# Designing a nanobody against a Streptomyces anti-sigma factor antagonist

The target is an anti-sigma factor antagonist from Streptomyces: MTEPLSLSVHHADGPLALLRVEGELDLETAPTLRSRGLELMDAGRHHLVLDLAPVPFCDSSGLNAFINLLRHAGEHNGSLTLAAPPHSLSRLLELTGVGRLIPVHASADDALAAVRAGLGGTAPEPPQESGPDAGRPQD

The starting nanobody, numbered sequentially along its chain: QVQLQESGGGLVQPGGSLRLSCAASGSISGVLQYGWYRQAPGKQRELVAAIFNNGAPLYADSVKGRFTISRDNAKNTVYLQMNSLKPEDTAVYYCTAFNSVTETQYWGQGTQVTVSS

Modelled complex:
Amino acid sequence: MTEPLSLSVHHADGPLALLRVEGELDLETAPTLRSRGLELMDAGRHHLVLDLAPVPFCDSSGLNAFINLLRHAGEHNGSLTLAAPPHSLSRLLELTGVGRLIPVHASADDALAAVRAGLGGTAPEPPQESGPDAGRPQD
Amino acid sequence: QVQLQESGGGLVQPGGSLRLSCAASGSISGVLQYGWYRQAPGKQRELVAAIFNNGAPLYADSVKGRFTISRDNAKNTVYLQMNSLKPEDTAVYYCTAFNSVTETQYWGQGTQVTVSS
Repeated sequence: MTEPLSLSVHHADGPLALLRVEGELDLETAPTLRSRGLELMDAGRHHLVLDLAPVPFCDSSGLNAFINLLRHAGEHNGSLTLAAPPHSLSRLLELTGVGRLIPVHASADDALAAVRAGLGGTAPEPPQESGPDAGRPQD
Repeated sequence: QVQLQESGGGLVQPGGSLRLSCAASGSISGVLQYGWYRQAPGKQRELVAAIFNNGAPLYADSVKGRFTISRDNAKNTVYLQMNSLKPEDTAVYYCTAFNSVTETQYWGQGTQVTVSS
């Protein structure tokens, strides 16, 4: 018995949106993610970050959905980034070699920072949560 | 078990084109993804293109716009069309198939592509 997938949009900022995904990604739920991601990209969110921390399991159907979204983002000069993938997805990414080709980060914060940096320095948000010390060696 | 046989490699001048073919046989019903890896001398093997069972392709940045992966399901054959070839594309190219049911990656024997003037 598969629970419905819960999808919520966060950090919607111009062409950037974070989509938080909660629930298992499998044959029955992956189409819902694909449809929602395409809808966001068609509405102008060409840079999509998927927060997968609340995803306990993802199989090949979920991977297929990510690949479709990645291709669609590319057609709009956008991007797809994965954050906090579950072990099941990380294993698939390694076994297929795809993990070397898709941006993957350990956390949503890291993914958002990376995507914002890639949009250039035209409107960077000041760093404040993890870097209050101006003397950090790696600014 | 899946058997993969590559063909189409060879010597080509910079700017030239080659089409690689990979014939797949055996237990192919569970294959999620076919891919092309390449390995240049002294370098790690890298995935350059993949095509999933839903038809979606994926490319490494180094080959986007120049390489096209495709498949012919009737012939169980995967192709890599390589255009605008550069010396840095010189490598042994391996066809792969990932069976998601058995979680097993299968490899062909490789075909040499040499881009040299």

All structures and binding effects here are computed predictions, not experimental findings.

Step 1. Is binding impaired by p.Gly55Phe + p.Leu58Ile? Prediction: yes, severely. In the parent sequence, CDR2 residue Gly55 grazes target Arg71, while Leu58 rests against target Leu70, Val98 and Leu101. The variant has no reliable bound structure. A ring in place of flexible glycine may strain the loop, but the replacements are not tested separately here.

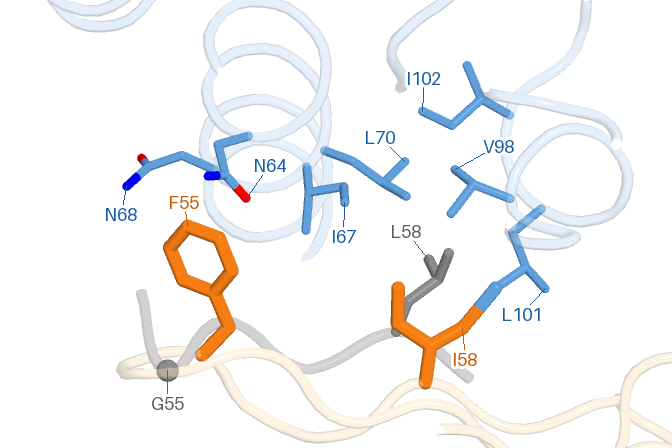
The p.Gly55Phe + p.Leu58Ile sites near target Ile67, Leu70 and Leu101, with old side chains gray, new ones orange and target residues blue. Only one of the repeated predictions is pictured each time, with dashes for its possible hydrogen bonds; the text goes by what most predictions agree on, which may be fewer bonds.

Step 2. Does p.Leu58Met + p.Tyr59Ile retain, exceed or fall short of the parent's binding? Prediction: it falls far short. No convincing complex emerges. Methionine may fit Leu58's hydrophobic patch poorly. Alternatively, Tyr59, which only brushes target Leu101, may help support the nanobody's own fold.

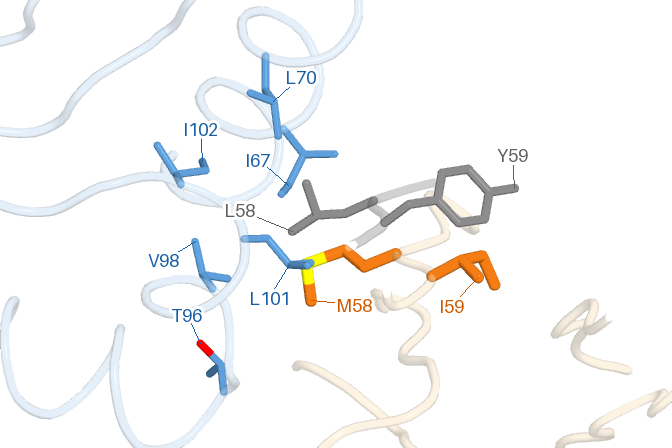
The p.Leu58Met + p.Tyr59Ile sites with target Leu70, Val98 and Leu101.

Step 3. Is p.Leu32Lys worth making? Prediction: probably not, as binding drops sharply. Leu32 in CDR1 lies against target Ser60, and with lysine the model cannot place the nanobody confidently. A plausible reason is the cost of bringing a charge close to target Leu63 without an acidic partner.

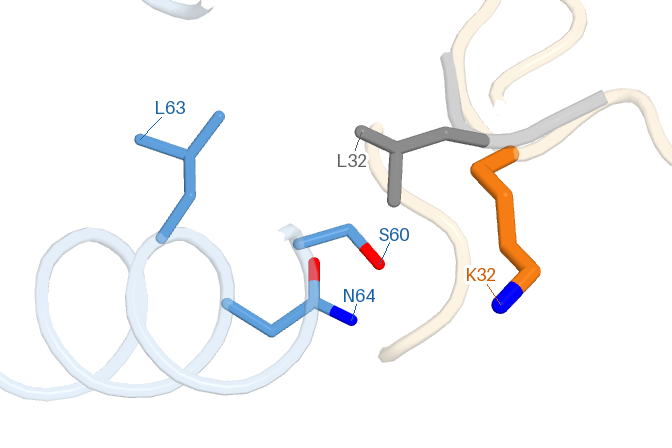
Replacement p.Leu32Lys, overlaid on the parent's pose, with target Ser60, Leu63 and Asn64.

Step 4. Is p.Asn53Thr a help, a hindrance or neither? Prediction: a hindrance. Asn53 in CDR2 hydrogen-bonds to target Asn64, whereas threonine, perhaps too short, finds no lasting partner. Binder Phe52 also loses target Leu63. New contacts from binder Leu32 to target Asn64 and binder Leu58 to target Ile102 apparently do not compensate.

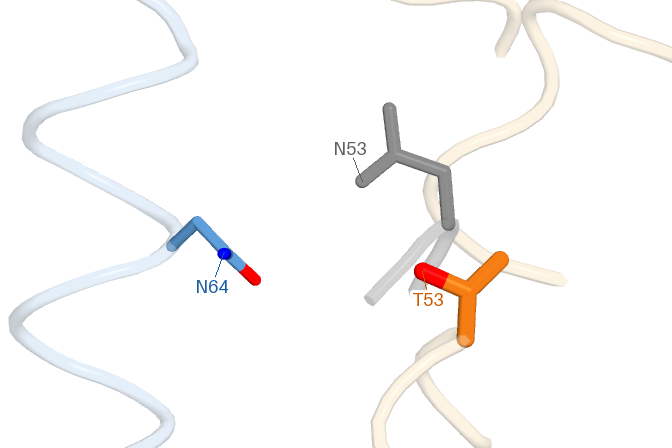
Replacement p.Asn53Thr beside target Asn64.

Step 5. Would one expect p.Gln33Leu to bind less well than the parent? Prediction: no, it should bind better. Gln33 in CDR1 leans on target Thr96 and hydrogen-bonds to its backbone. Leucine keeps only the packing, which suggests that a nonpolar side chain suits this spot near target Val98. In CDR2, Asn54 gains a hydrogen bond to target Asn64, Ala56 meets target Arg71 and Leu58 reaches target Ile102. This variant becomes the parent sequence.

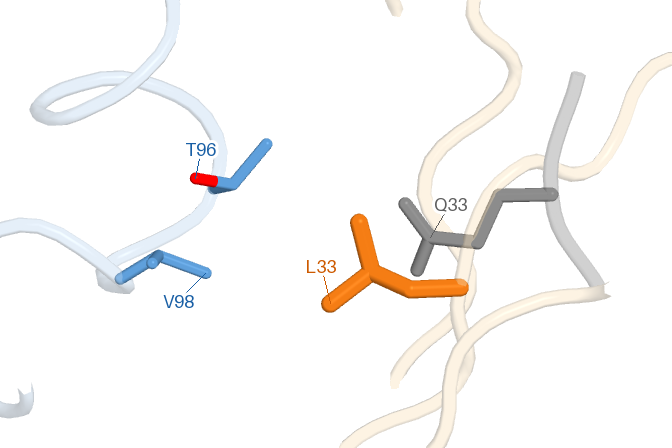
Replacement p.Gln33Leu with target Thr96 and Val98.

Step 6. Does p.Leu32Arg + p.Phe98Trp impair binding? Prediction: yes, badly. In the parent, Leu32 now just skims target Ser60 and Leu63, while Phe98 in CDR3 nestles against target Leu92, Leu95 and Thr96. The variant yields no dependable pose. Arginine repeats the charge tried in step 3, and tryptophan may be too bulky, so either could be responsible.

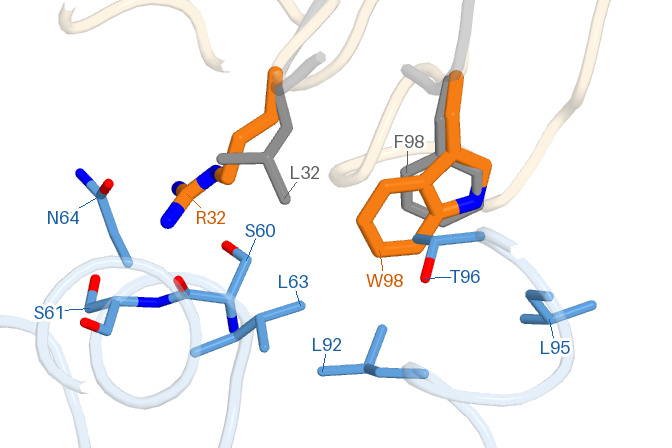
Replacements p.Leu32Arg + p.Phe98Trp, overlaid on the parent's pose, with target Ser60, Leu63, Leu92 and Leu95.

Step 7. Does p.Leu32Phe + p.Ala56Ile match, exceed or fall short of the parent? Prediction: it exceeds the parent's binding. Phe32 turns a glancing touch into packing against target Ser60, Leu63 and Asn64. Ile56 keeps alanine's contact with target Arg71 and adds Ile67 and Asn68. Binder Asn53 bonds to target Asn64, although Asn54 gives up its hydrogen bonds and Leu58 loses target Val98. The larger nonpolar side chains probably cover the target helix more fully, but the credit cannot be divided. Both pass into the parent sequence.

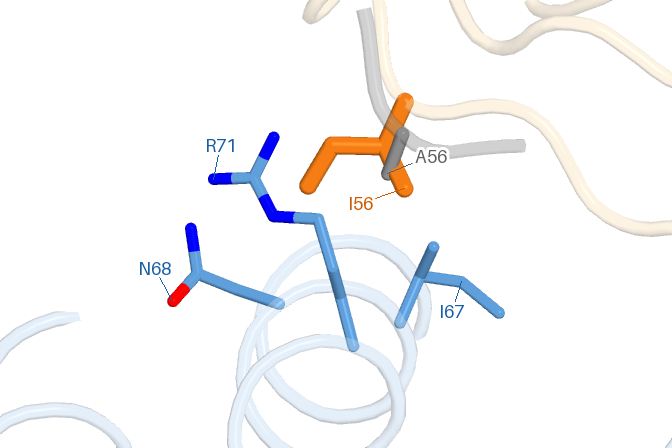
Replacement p.Ala56Ile with target Ile67, Asn68 and Arg71.

Step 8. Is p.Phe32Tyr + p.Leu33Asp worth trying? Prediction: probably not, with a steep fall in binding. The parent's CDR1 packs against target Ser60, Leu63, Asn64 and Thr96, but the variant has no credible docking position. Burying aspartate's charge could be costly, and tyrosine's hydroxyl may also lack room.

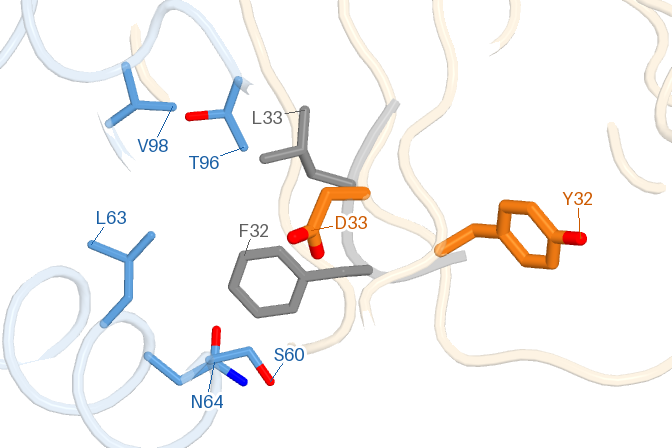
Replacements p.Phe32Tyr + p.Leu33Asp, overlaid on the parent's pose, with target Leu63, Asn64 and Thr96.

Step 9. What is the verdict on p.Phe52Ile: help, hindrance or neither? Prediction: a hindrance. Phe52 in CDR2 spans target Leu63, Ile67 and Val98, while isoleucine reaches only Ile67. Binder Leu58 trades target Ile102 for Val98, Leu33 leaves target Thr96, and Asn53 loses its hydrogen bond. Hydrophobicity alone seems insufficient without the ring's breadth.

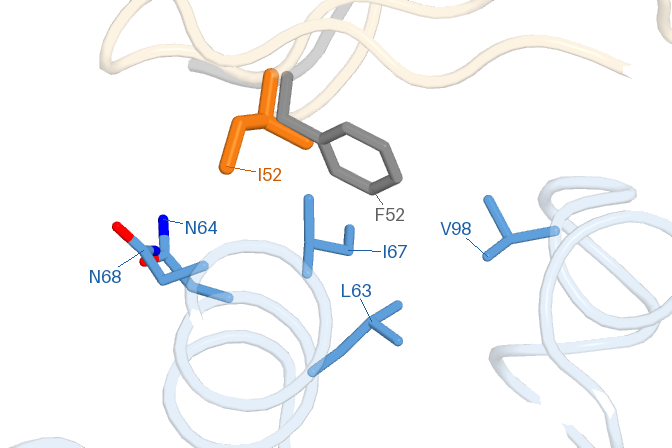
Replacement p.Phe52Ile with target Leu63, Ile67 and Val98.

Step 10. Would one anticipate weaker binding from p.Leu58Ile? Prediction: no, comparable binding. Leucine contacts target Ile67, Leu70, Leu101 and Ile102. Isoleucine keeps Ile67 and Leu101 and exchanges the others for Val98, so the patch seems to accept either shape. This points toward p.Gly55Phe as the trouble in step 1, although the parent differed then. Leu58 stays.

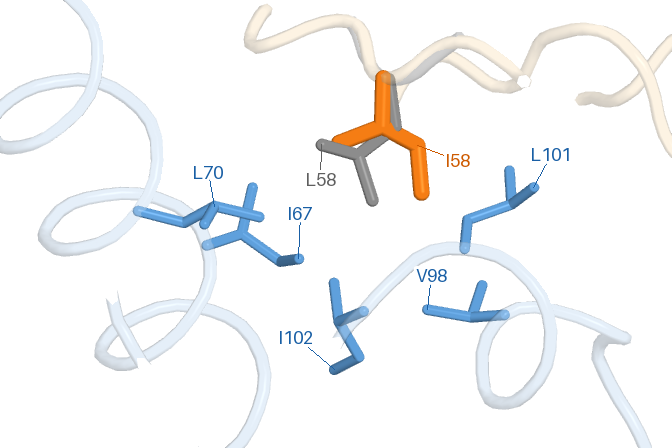
Replacement p.Leu58Ile with target Ile67, Leu70, Val98, Leu101 and Ile102.

Step 11. Is binding impaired by p.Ile56Thr + p.Tyr59Ile? Prediction: yes, greatly. Threonine keeps target Ile67 and Arg71 but loses Asn68, which bonds to binder Asn54 instead. Binder Phe52 slips off target Leu63, Leu58 off target Ile67, and Asn53 off target Asn64. Position 59 grazes target Leu101 either way. The smaller, more polar threonine may loosen CDR2, but p.Tyr59Ile, shared with step 2, is also a suspect.

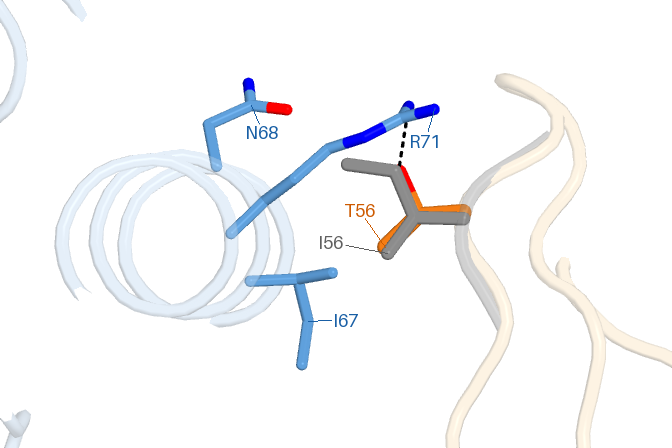
Replacement p.Ile56Thr, with the parent overlaid on the new pose, beside target Ile67, Asn68 and Arg71.

Step 12. Does p.Glu103Met retain, exceed or fall short of the parent's binding? Prediction: it retains it. Glu103 in CDR3 forms a salt bridge with target Arg91 and touches Leu95, whereas methionine lies against target Leu92. The salt bridge may contribute little, or the new hydrophobic contact may offset its loss. The parent keeps Glu103.

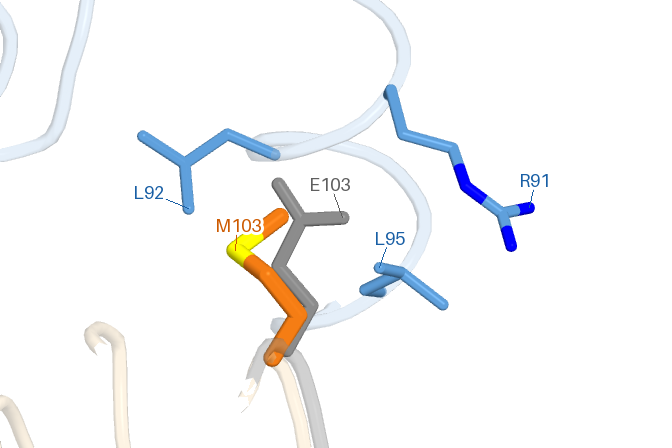
Replacement p.Glu103Met with target Arg91, Leu92 and Leu95.

Step 13. Is p.Phe32His + p.Leu33Trp worthwhile? Prediction: probably not, as binding is much weaker. No trustworthy complex is found. Histidine is more polar than the ring it replaces against target Leu63, and tryptophan may crowd target Thr96, where leucine fits. Their effects cannot be separated.

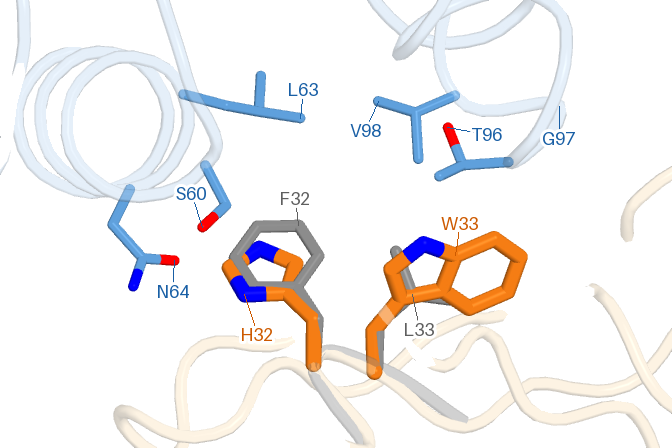
Replacements p.Phe32His + p.Leu33Trp, overlaid on the parent's pose, with target Leu63, Thr96 and Val98.

Step 14. Does p.Phe32Arg + p.Leu58Phe help, hinder or do neither? Prediction: it hinders binding considerably. The model settles on no clear pose. Arginine again puts a positive charge by target Ser60 and Leu63, and phenylalanine may overfill Leu58's site between target Ile67 and Leu101. Either could explain the result.

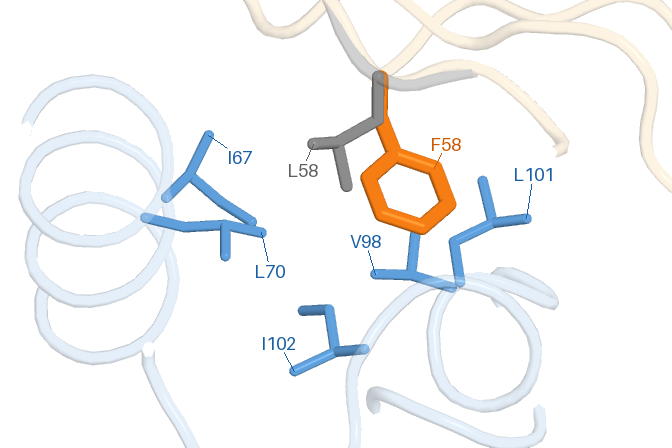
Replacement p.Leu58Phe, overlaid on the parent's pose, with target Ile67, Leu70 and Leu101.

Step 15. Would one expect p.Phe98Gln to bind less well than the parent? Prediction: yes, far less well. This replacement alone leaves the bound arrangement uncertain. Polar, flexible glutamine is presumably a poor substitute for a flat ring against target Leu92, Leu95 and Thr96.

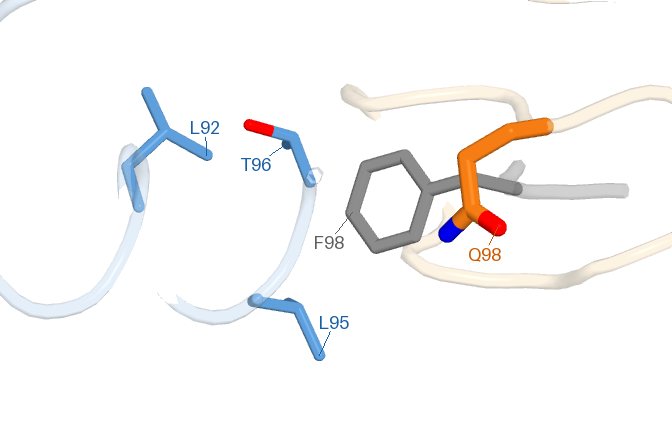
Replacement p.Phe98Gln with target Leu92, Leu95 and Thr96.

The best design comes from step 7 and carries p.Leu32Phe + p.Gln33Leu + p.Ala56Ile. It has a confidently modelled interface and is predicted to bind far better than the start: QVQLQESGGGLVQPGGSLRLSCAASGSISGVFLYGWYRQAPGKQRELVAAIFNNGIPLYADSVKGRFTISRDNAKNTVYLQMNSLKPEDTAVYYCTAFNSVTETQYWGQGTQVTVSS

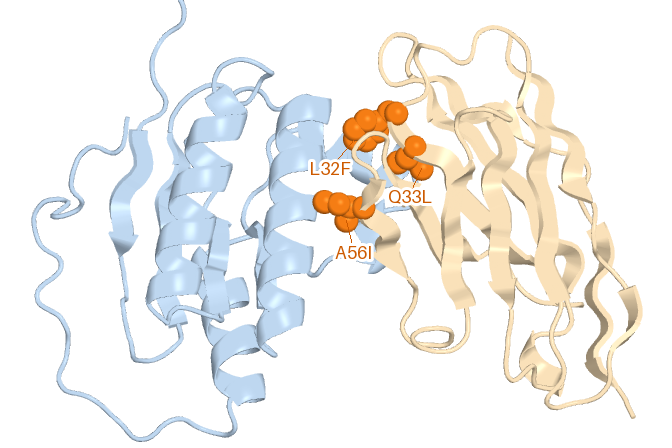
The final complex, with the target pale blue, the nanobody pale orange and side chains that differ from the start as orange spheres.

For this target, the predictions favor well-fitted nonpolar side chains across the helical surfaces from Ser60 to Arg71 and from Arg91 to Leu101. On the binder, that means phenylalanine at 52 and 98, leucine at 33, leucine or isoleucine at 58, and the pairing of Phe32 with Ile56. They also favor keeping Asn53 for its hydrogen bond to target Asn64, while position 103 accepts glutamate or methionine. Framework residues Tyr37, Arg45 and Leu47 contact the target between Thr96 and Leu101 but remain untested.

The predictions argue against lysine at 32, threonine at 53, isoleucine at 52 and glutamine at 98. Other charged or polar replacements in CDR1, bulkier residues at 33, 55, 58 or 98, threonine at 56 and isoleucine at 59 also call for caution, though the evidence against them comes only from paired replacements.